# Shaping a nanobody against a RelE/StbE family toxin

An aspartate just after the target's first methionine places a negative charge at the edge of an otherwise largely nonpolar site, formed by an opening strand and neighboring helices. The target is a type II toxin-antitoxin mRNA interferase of the RelE/StbE family, from Candidatus Uhrbacteria, and the binder is a 124-residue nanobody.

Target sequence, possibly a single domain: MDIVYQPMFLRRLKALTPTVQATVIAKVLLFADLKNHQTLGVHKLHGRLKDRYGFSVTPSIRIVFCYTTTKPREAHLLTVGPHDVYDT

Starting nanobody: QVQLQESGGGLVQAGDSLRLSCAASGRPYFINAMGWFRQAPGKEREFVAGIYRFSGRTHYADFVKGRFTISRDNVKNTVYLQMNSLKPEDTAVYYCAAKENGYRLNAEEGYDYWGQGTQVTVSS

Folding the sequences together gives this model.
């Protein structure tokens, strides 16, 4: 599955330490293979984050993403960071 | 900051093969795709091949006609261009390029980082 970085995701990724950046990228590599989504804990978000999904990179760092309606379907990474990325 | 370093260029005969390498250093974690472009004397730079970092999906210019293969090593942050059945028309400076966002591979203006280039010369 193709991955696209949205501007906020890139900005927040660049603000993380190099060690955390490496961990994020390792998880995104797993995420690009759909068979890993259950193990990663990919789940639909609710409330004001309707039609968006999330998964944890570490106990404290999460990614929010959406799917496109295009074919082939892409995943757009919207943001990354601490638990407040899920705030509604 | 990302730096790209090409290697593997040289002078070869028509029909020969070359393998180009491009290593990304610095903070390559921002790279979502890498590609190769080339520029012959008196011509505009043109797309050769590209690869998405995460999916591994590839895209080739029409003139490649199955002669070139792009591949990647995500551990080394390196991409390779295996060039087979080289022709004099393939003579050019070959540039490695990398992009952060992951949109279209064949659009030159979407690439954020560029190498200095490596010369490939194919004699008849």
């Amino acid at each position: 599955m193709d991955i696209v970085y949205q501007p906020m995701f890139l900005r927040r990724l660049k603000a993380l330490t190099p060690t955390v950046q490496a961990t994020v990228i390792a998880k995104v590599l797993l995420f690009a293979d759909l068979k890993n989504h259950q193990t990663l804990g990919v789940h639909k978000l609710h409330g004001r984050l309707k039609d968006r999904y999330g998964f944890s990179v570490t106990p404290s760092i999460r990614i929010v993403f959406c799917y496109t309606t295009t074919k082939p379907r892409e995943a757009h990474l919207l943001t990354v960071g601490p638990h407040d990325v899920y705030d509604t | 900051q990302v730096q790209l370093q090409e290697s593997g260029g040289g002078l070869v005969q028509a029909g020969d093969s070359l393998r180009l390498s491009c290593a990304a250093s610095g903070r390559p974690y921002f790279i979502n795709a890498m590609g190769w472009f080339r520029q012959a004397p008196g011509k505009e730079r043109e797309f050769v091949a590209g690869i998405y970092r995460f999916s591994g999906r590839t895209h080739y210019a029409d003139f490649v006609k199955g002669r070139f293969t792009i591949s990647r090593d995500n551990v080394k942050n390196t991409v390779y261009l295996q060039m087979n059945s080289l022709k004099p028309e393939d003579t050019a400076v070959y540039y490695c390029a990398a992009k952060e966002n992951g949109y279209r591979l064949n659009a030159e203006e979407g690439y954020d980082y560029w190498g200095q280039g490596t010369q490939v010369t194919v004699s008849s």

Every structure and binding outcome here comes from computation, not experiment. Residues are numbered sequentially along each chain, without an antibody numbering scheme. Mutations are always in the binder, and each round builds on the best design so far.

## Round 1: Y29F + N101L

True or false: Y29F + N101L is predicted to bind less tightly than the starting design? True, so both mutations are dropped.

In CDR1, F29 keeps the tyrosine's contacts with target Q21, A22 and I25. In CDR3, L101 lies against target Y5, P7 and L10, but the backbone-to-backbone hydrogen bond that N101 makes with Y5 disappears. That loss may outweigh the added packing, though the mutations cannot be judged separately.

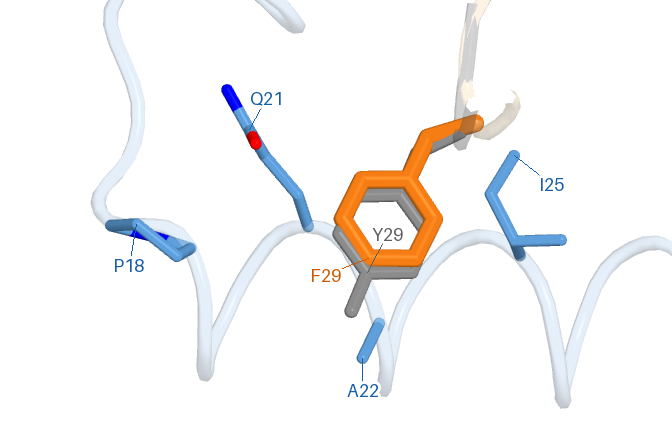
Y29F near target P18, Q21, A22 and I25, with the old side chain gray, the new one orange and the target blue. In every panel, a dashed line is a polar contact in that particular model; some don't hold up in repeat predictions, and the text doesn't count them.

## Round 2: Y52R

Would you agree that Y52R makes a better predicted binder than the best design so far? It comes out about equal and is not kept.

Y52, in CDR2, rests against target D2. Arginine holds that contact and adds a salt bridge. Binder R57 already pairs with D2, so another positive partner for that aspartate alone may add little.

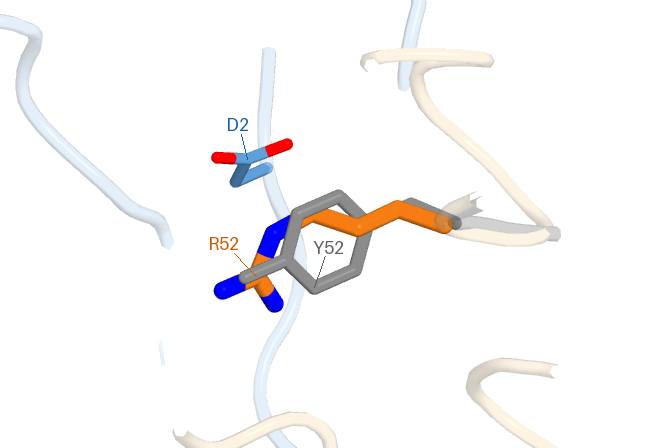
Y52R beside target D2.

## Round 3: F54V + Y103S

What binding outcome do you expect from F54V + Y103S? Binding is likely impaired, and the starting design stays.

F54, in CDR2, spans a hydrophobic patch of target I3, Y5, I25, V28 and L29, whereas valine reaches only I3 and L29. In CDR3, S103 gives up the tyrosine's contact with target V4 and its hydrogen bond to Q6. Shrinking both side chains probably leaves too much surface uncovered.

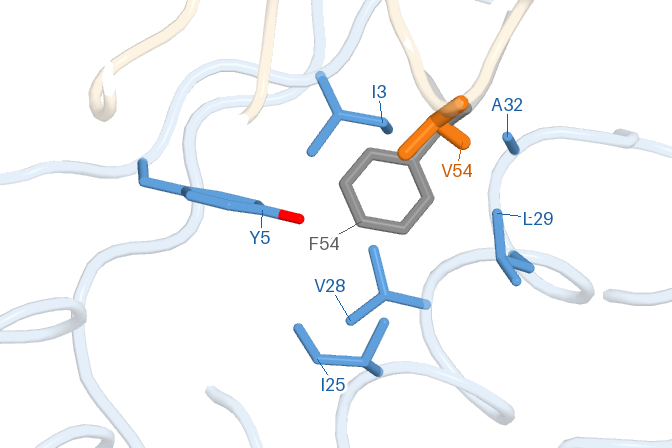
F54V among target I3, Y5, I25, V28, L29 and A32.

## Round 4: Y29L + F54I

Is it true that Y29L + F54I weakens predicted binding? No, it is roughly equal, and neither mutation is adopted.

Leucine at binder position 29 still meets target Q21 and I25, losing A22. I54 retains only target L29 from the phenylalanine's patch. The contacts do not explain why so much lost packing costs so little.

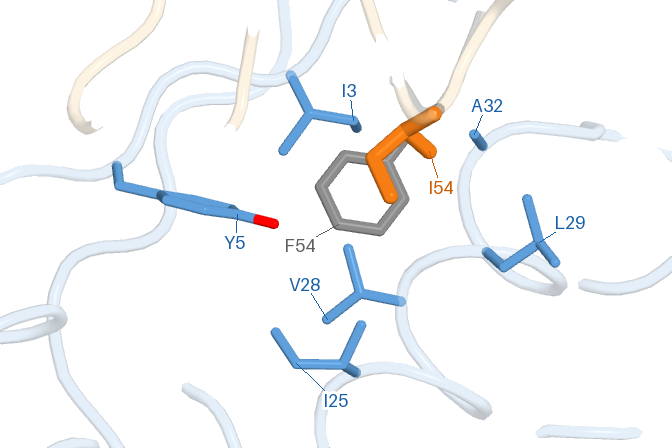
F54I among target I3, Y5, I25, V28, L29 and A32.

## Round 5: F54L + N101I

Suppose someone calls F54L + N101I an improvement: do you agree? The prediction disagrees, rating it far worse, and the pair is discarded.

The variant has no reliable modelled position on the target, so its contacts cannot be read. It changes both the ring covering the hydrophobic patch and the residue bonded to target Y5, and either could be responsible.

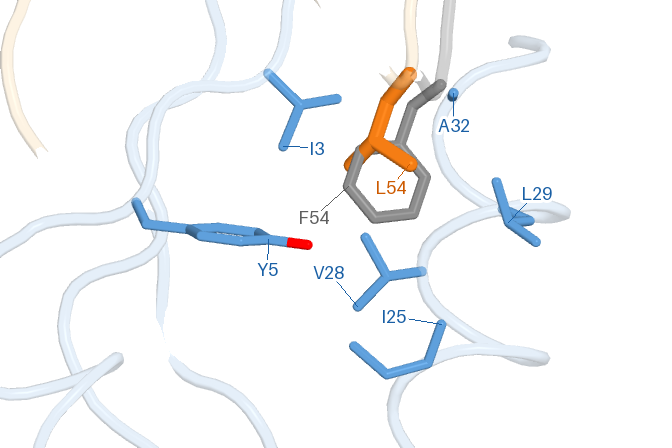
F54L with target I3, Y5, I25, V28, L29 and A32.

## Round 6: Y29I + K99G

How should Y29I + K99G compare with the best design so far? Predicted binding improves, and both mutations carry forward.

Binder I29 sits against Q21 and I25 on a target helix, without the tyrosine's A22 contact. Position 99, in CDR3, has no lasting target contact as lysine or glycine. Isoleucine may suit the helix, or glycine may relax the loop, but the contacts do not settle it.

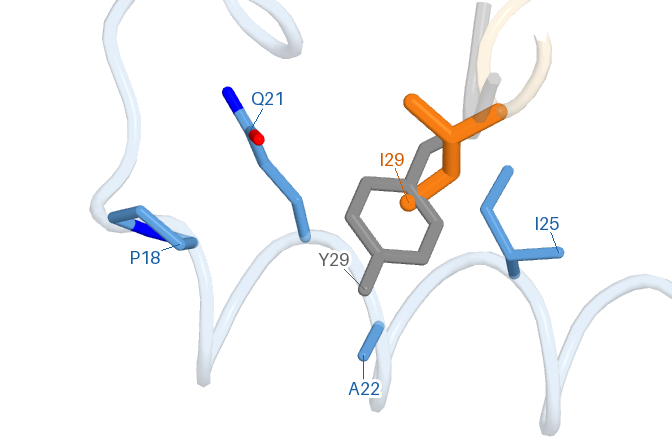
Y29I beside target P18, Q21, A22 and I25.

## Round 7: N32W

True or false: N32W lowers the expected affinity? True, and by a large margin, so N32 stays.

In CDR1, N32 hydrogen-bonds to the backbone of target I3 and leans on Y5. With tryptophan, no dependable complex emerges. A small amide suits an exposed strand edge, and the bulky ring probably cannot fit there or reproduce the bond.

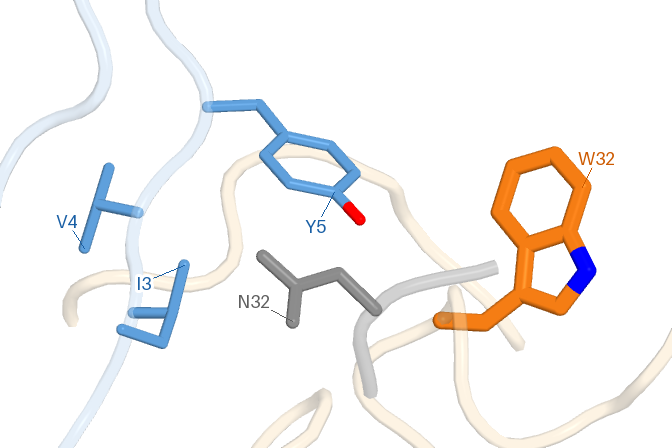
N32W laid onto the earlier design's pose, beside target I3, V4 and Y5.

## Round 8: I29V + N32G

Would you back I29V + N32G as the better binder? It is predicted to be far worse and is set aside.

Again the binding position is uncertain. Valine shortens the side chain facing target Q21 and I25, while glycine removes the amide that bonds to target I3. Losing that amide would also fit the N32W result, although valine may contribute.

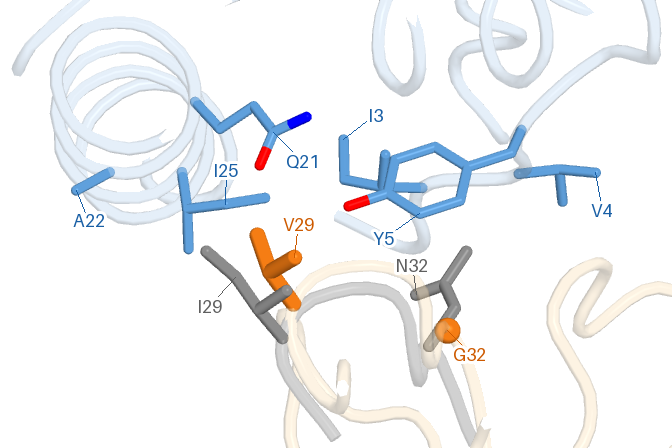
I29V + N32G with target I3, V4, Y5, Q21, A22 and I25.

## Round 9: Y52R

What do you expect from Y52R in the design that now carries Y29I + K99G? Binding is likely improved, and R52 is kept.

Where tyrosine simply touches target D2, arginine now forms salt bridges with both D2 and E74. The link to E74, absent in round 2, plausibly makes the difference. A mutation's value can depend on the rest of the binder.

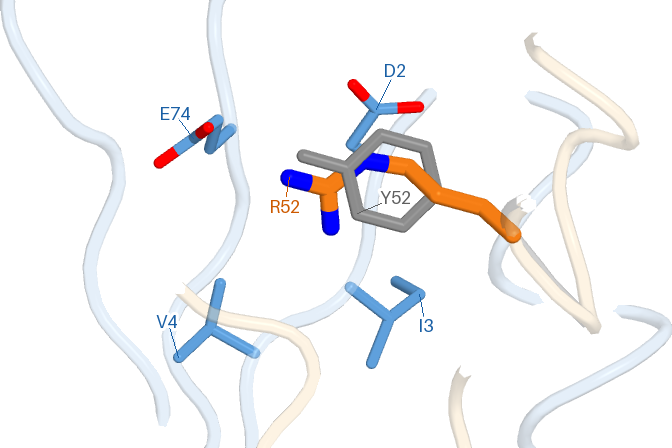
Y52R near target D2, I3, V4 and E74.

## Round 10: Y103F

Is it true that Y103F loosens modelled binding? No, it is about the same, and Y103 remains.

In this design, the tyrosine touches target V4 but no longer bonds to Q6. Phenylalanine, lacking the hydroxyl, makes no persistent contact. This suggests that the tyrosine contributes little here.

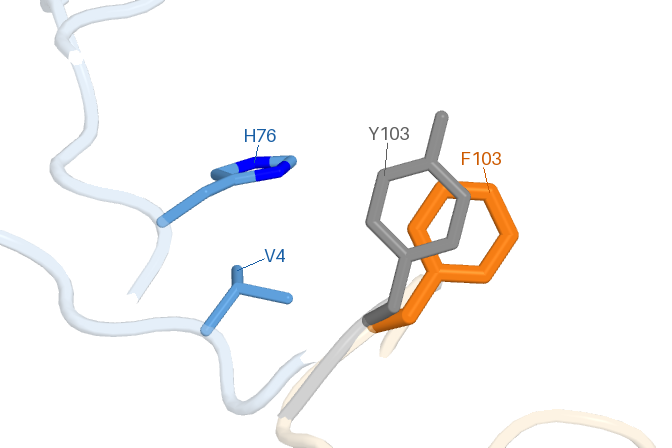
Y103F near target V4 and H76.

## Round 11: E100G

Do you agree that E100G should bind better than the best design so far? The computed result is far worse, so E100 stays.

This CDR3 glutamate lies along target L10 and forms a salt bridge with K14. Glycine only grazes target Y5 and L10. Binder N101 also loses its backbone bond to Y5, while binder F30 and F54 lose target Q21 and I25, respectively. The glutamate seems to supply a matching charge and steady its surroundings.

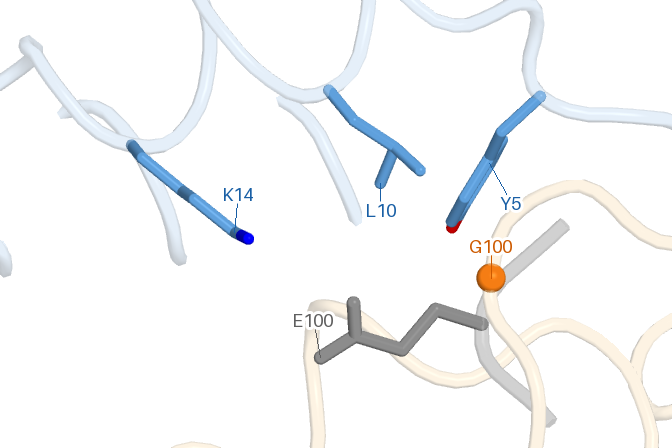
E100G beside target Y5, L10 and K14.

## Round 12: N32F

What is the likely effect of N32F? Predicted binding is severely impaired, and the mutation is rejected.

No trustworthy complex is found. Phenylalanine might seem a good partner for target Y5, but its side chain cannot hydrogen-bond to the target's I3 backbone. Together with the tryptophan and glycine variants, this points to a need for asparagine's compact polar group.

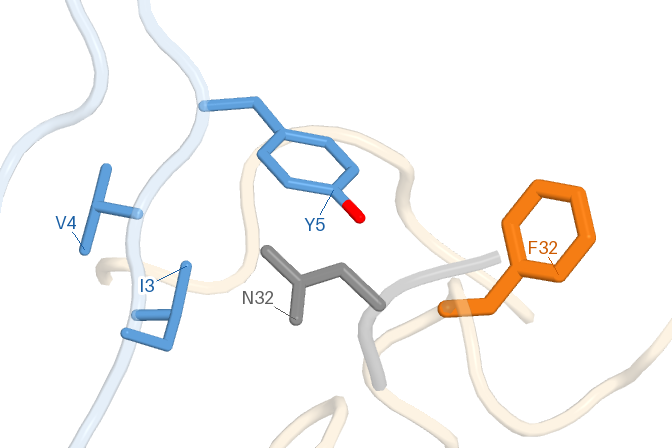
N32F laid onto the earlier design's pose, beside target I3, V4 and Y5.

## Round 13: F30L + R52A

True or false: F30L + R52A is expected to bind less tightly? True, much less tightly, and neither mutation survives.

F30, in CDR1, nestles against target L13, K14 and Q21, while leucine keeps only K14. A52 hardly reaches target D2 and loses the salt bridges to D2 and E74. Lost packing and lost charge pairing could both matter.

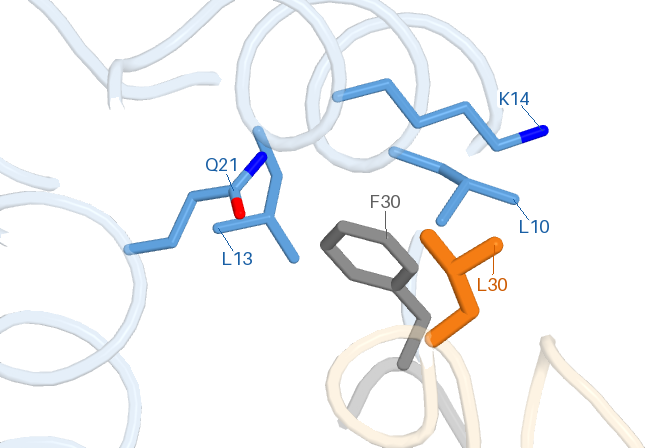
F30L near target L10, L13, K14 and Q21.

## Round 14: N101D + Y103H

Would you call N101D + Y103H a predicted gain? It is about equal, and the best design so far stands.

D101 preserves the backbone bond to target Y5, and H103 only brushes target V4. Aspartate resembles asparagine in shape and may support the same loop conformation, which the leucine and isoleucine tried earlier may not.

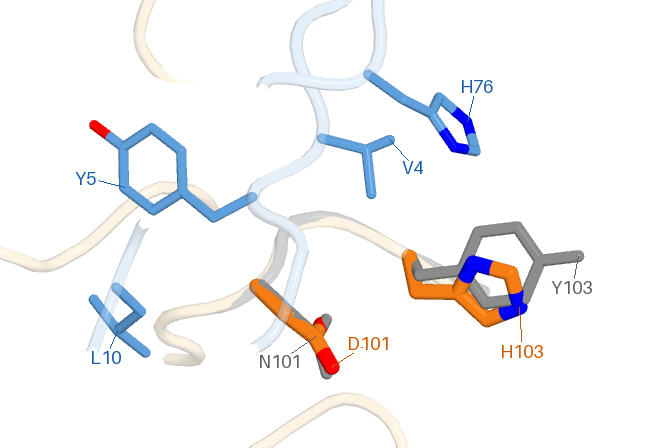
N101D + Y103H with target V4, Y5, L10 and H76.

## Round 15: F30R + R52K

Where do you expect F30R + R52K to land? Binding is likely much weaker, so both are dropped.

K52 retains the salt bridges to target D2 and E74. R30 keeps contact with target L13 and K14 and hydrogen-bonds to Q21, but brings a positive charge close to K14. Binder F54 also trades target I25 for A32. Repulsion from K14 is a plausible cause, though R52K is not tested alone.

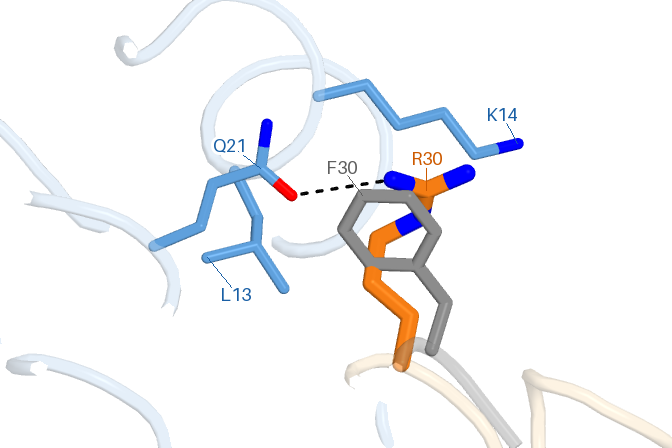
F30R beside target L13, K14 and Q21.

## Round 16: R52L + F54R

Is it true that R52L + F54R reduces predicted affinity? Yes, greatly, and the pair is discarded.

The variant cannot be placed on the target with confidence. Leucine cannot form salt bridges with target D2 and E74, and arginine puts a charge where F54 covers hydrophobic residues. Both are probably mismatched to their surroundings.

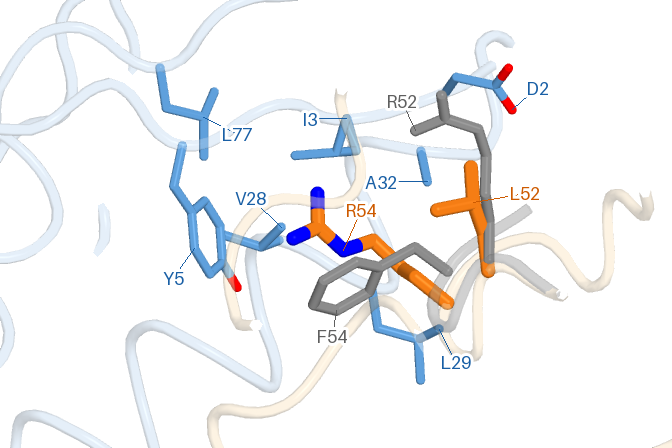
R52L + F54R laid onto the earlier design's pose, near target D2, I3, Y5, V28, L29, A32 and L77.

## Round 17: S55T + Y103L

Would you agree that S55T + Y103L binds better in the model? It does, and both mutations are kept.

In CDR2, T55 preserves the serine's contact and hydrogen bond with target D2 and also reaches M1, presumably through its extra methyl group. L103 meets target V4 as the tyrosine does, a natural nonpolar pairing. Either mutation, or both, could supply the gain.

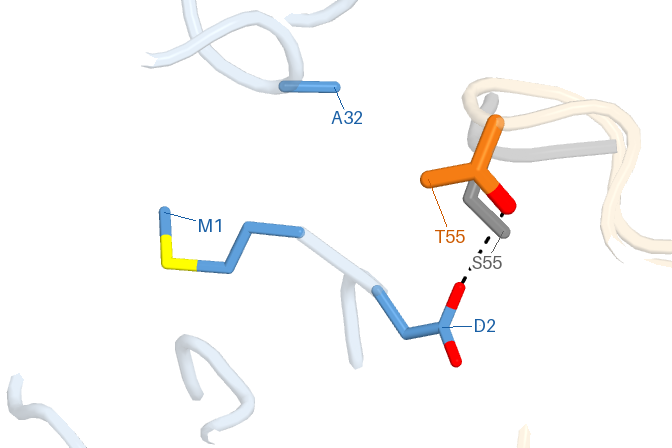
S55T beside target M1, D2 and A32.

## Round 18: A107S + E108A

What outcome do you anticipate for A107S + E108A? Predicted binding is comparable, and the mutations are not retained.

Neither CDR3 position holds a stable target contact before or after, which probably explains why adding a hydroxyl and removing a charge matter so little.

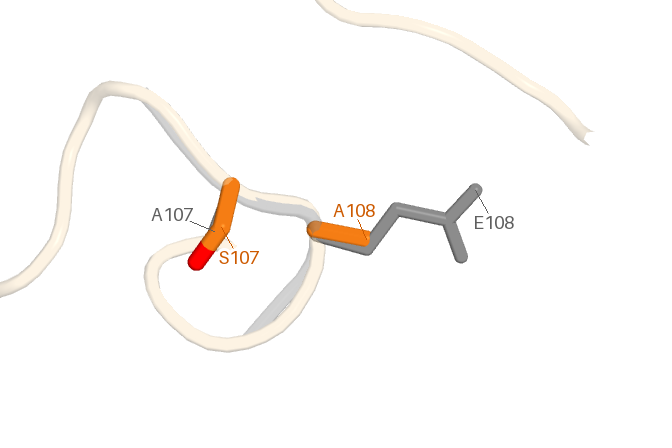
A107S + E108A, with no target residue close enough to be drawn.

## Round 19: I29Q + R57N

True or false: I29Q + R57N is predicted to bind less tightly? False, it is roughly equal, and the design stays unchanged.

Binder I29 now touches target Q21, A22 and I25, while glutamine keeps only I25. In CDR2, N57 replaces the arginine's salt bridge to target D2 with a hydrogen bond. That may suffice because binder R52 already offers a positive charge nearby.

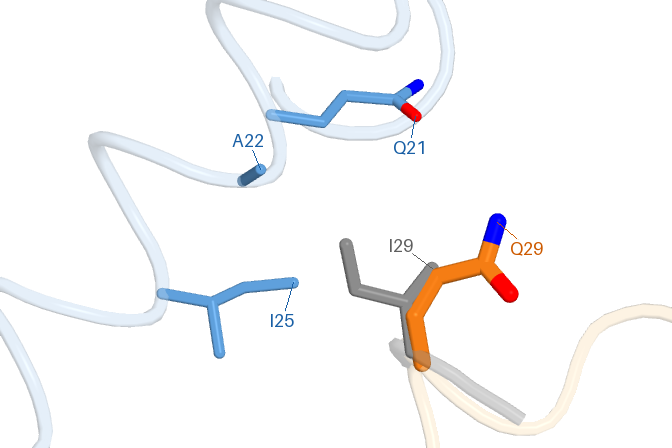
I29Q beside target Q21, A22 and I25.

## What this target wants from a binder

The best design overall comes from round 17 and carries Y29I + Y52R + S55T + K99G + Y103L. It is predicted to bind far better than the start, with a confidently modelled interface.

Final nanobody: QVQLQESGGGLVQAGDSLRLSCAASGRPIFINAMGWFRQAPGKEREFVAGIRRFTGRTHYADFVKGRFTISRDNVKNTVYLQMNSLKPEDTAVYYCAAGENGLRLNAEEGYDYWGQGTQVTVSS

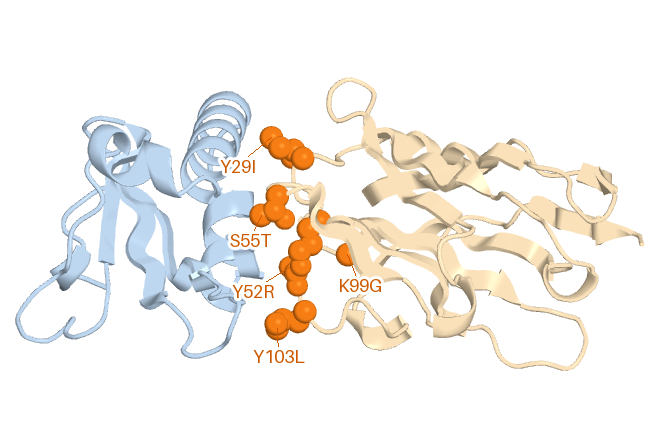
The whole final complex, with the target pale blue, the binder pale orange and side chains that differ from the start as orange spheres.

The predictions most clearly favor keeping binder N32, bonded to the target's I3 backbone, and binder E100, paired with target K14. They also favor asparagine or aspartate at binder position 101, where the backbone bonds to target Y5. Around target D2, the preferred binder has R52 reaching on to E74, with T55 and R57 supplying further polar contacts.

For packing, the predictions favor binder F30 against target L13, K14 and Q21, and F54 over the hydrophobic patch. Neither is mutated alone, and isoleucine at 54 is tolerated in one pair. Binder I29 and L103 cover target I25 and V4, respectively, but these positions appear more forgiving, as do 57, 107 and 108.

The predictions argue against aromatic rings at binder position 32 and glycine at 100. Less certainly, from paired mutations, they disfavor glycine at 32, positive charge at 30 or 54, alanine or leucine at 52, and branched hydrophobic side chains at 101.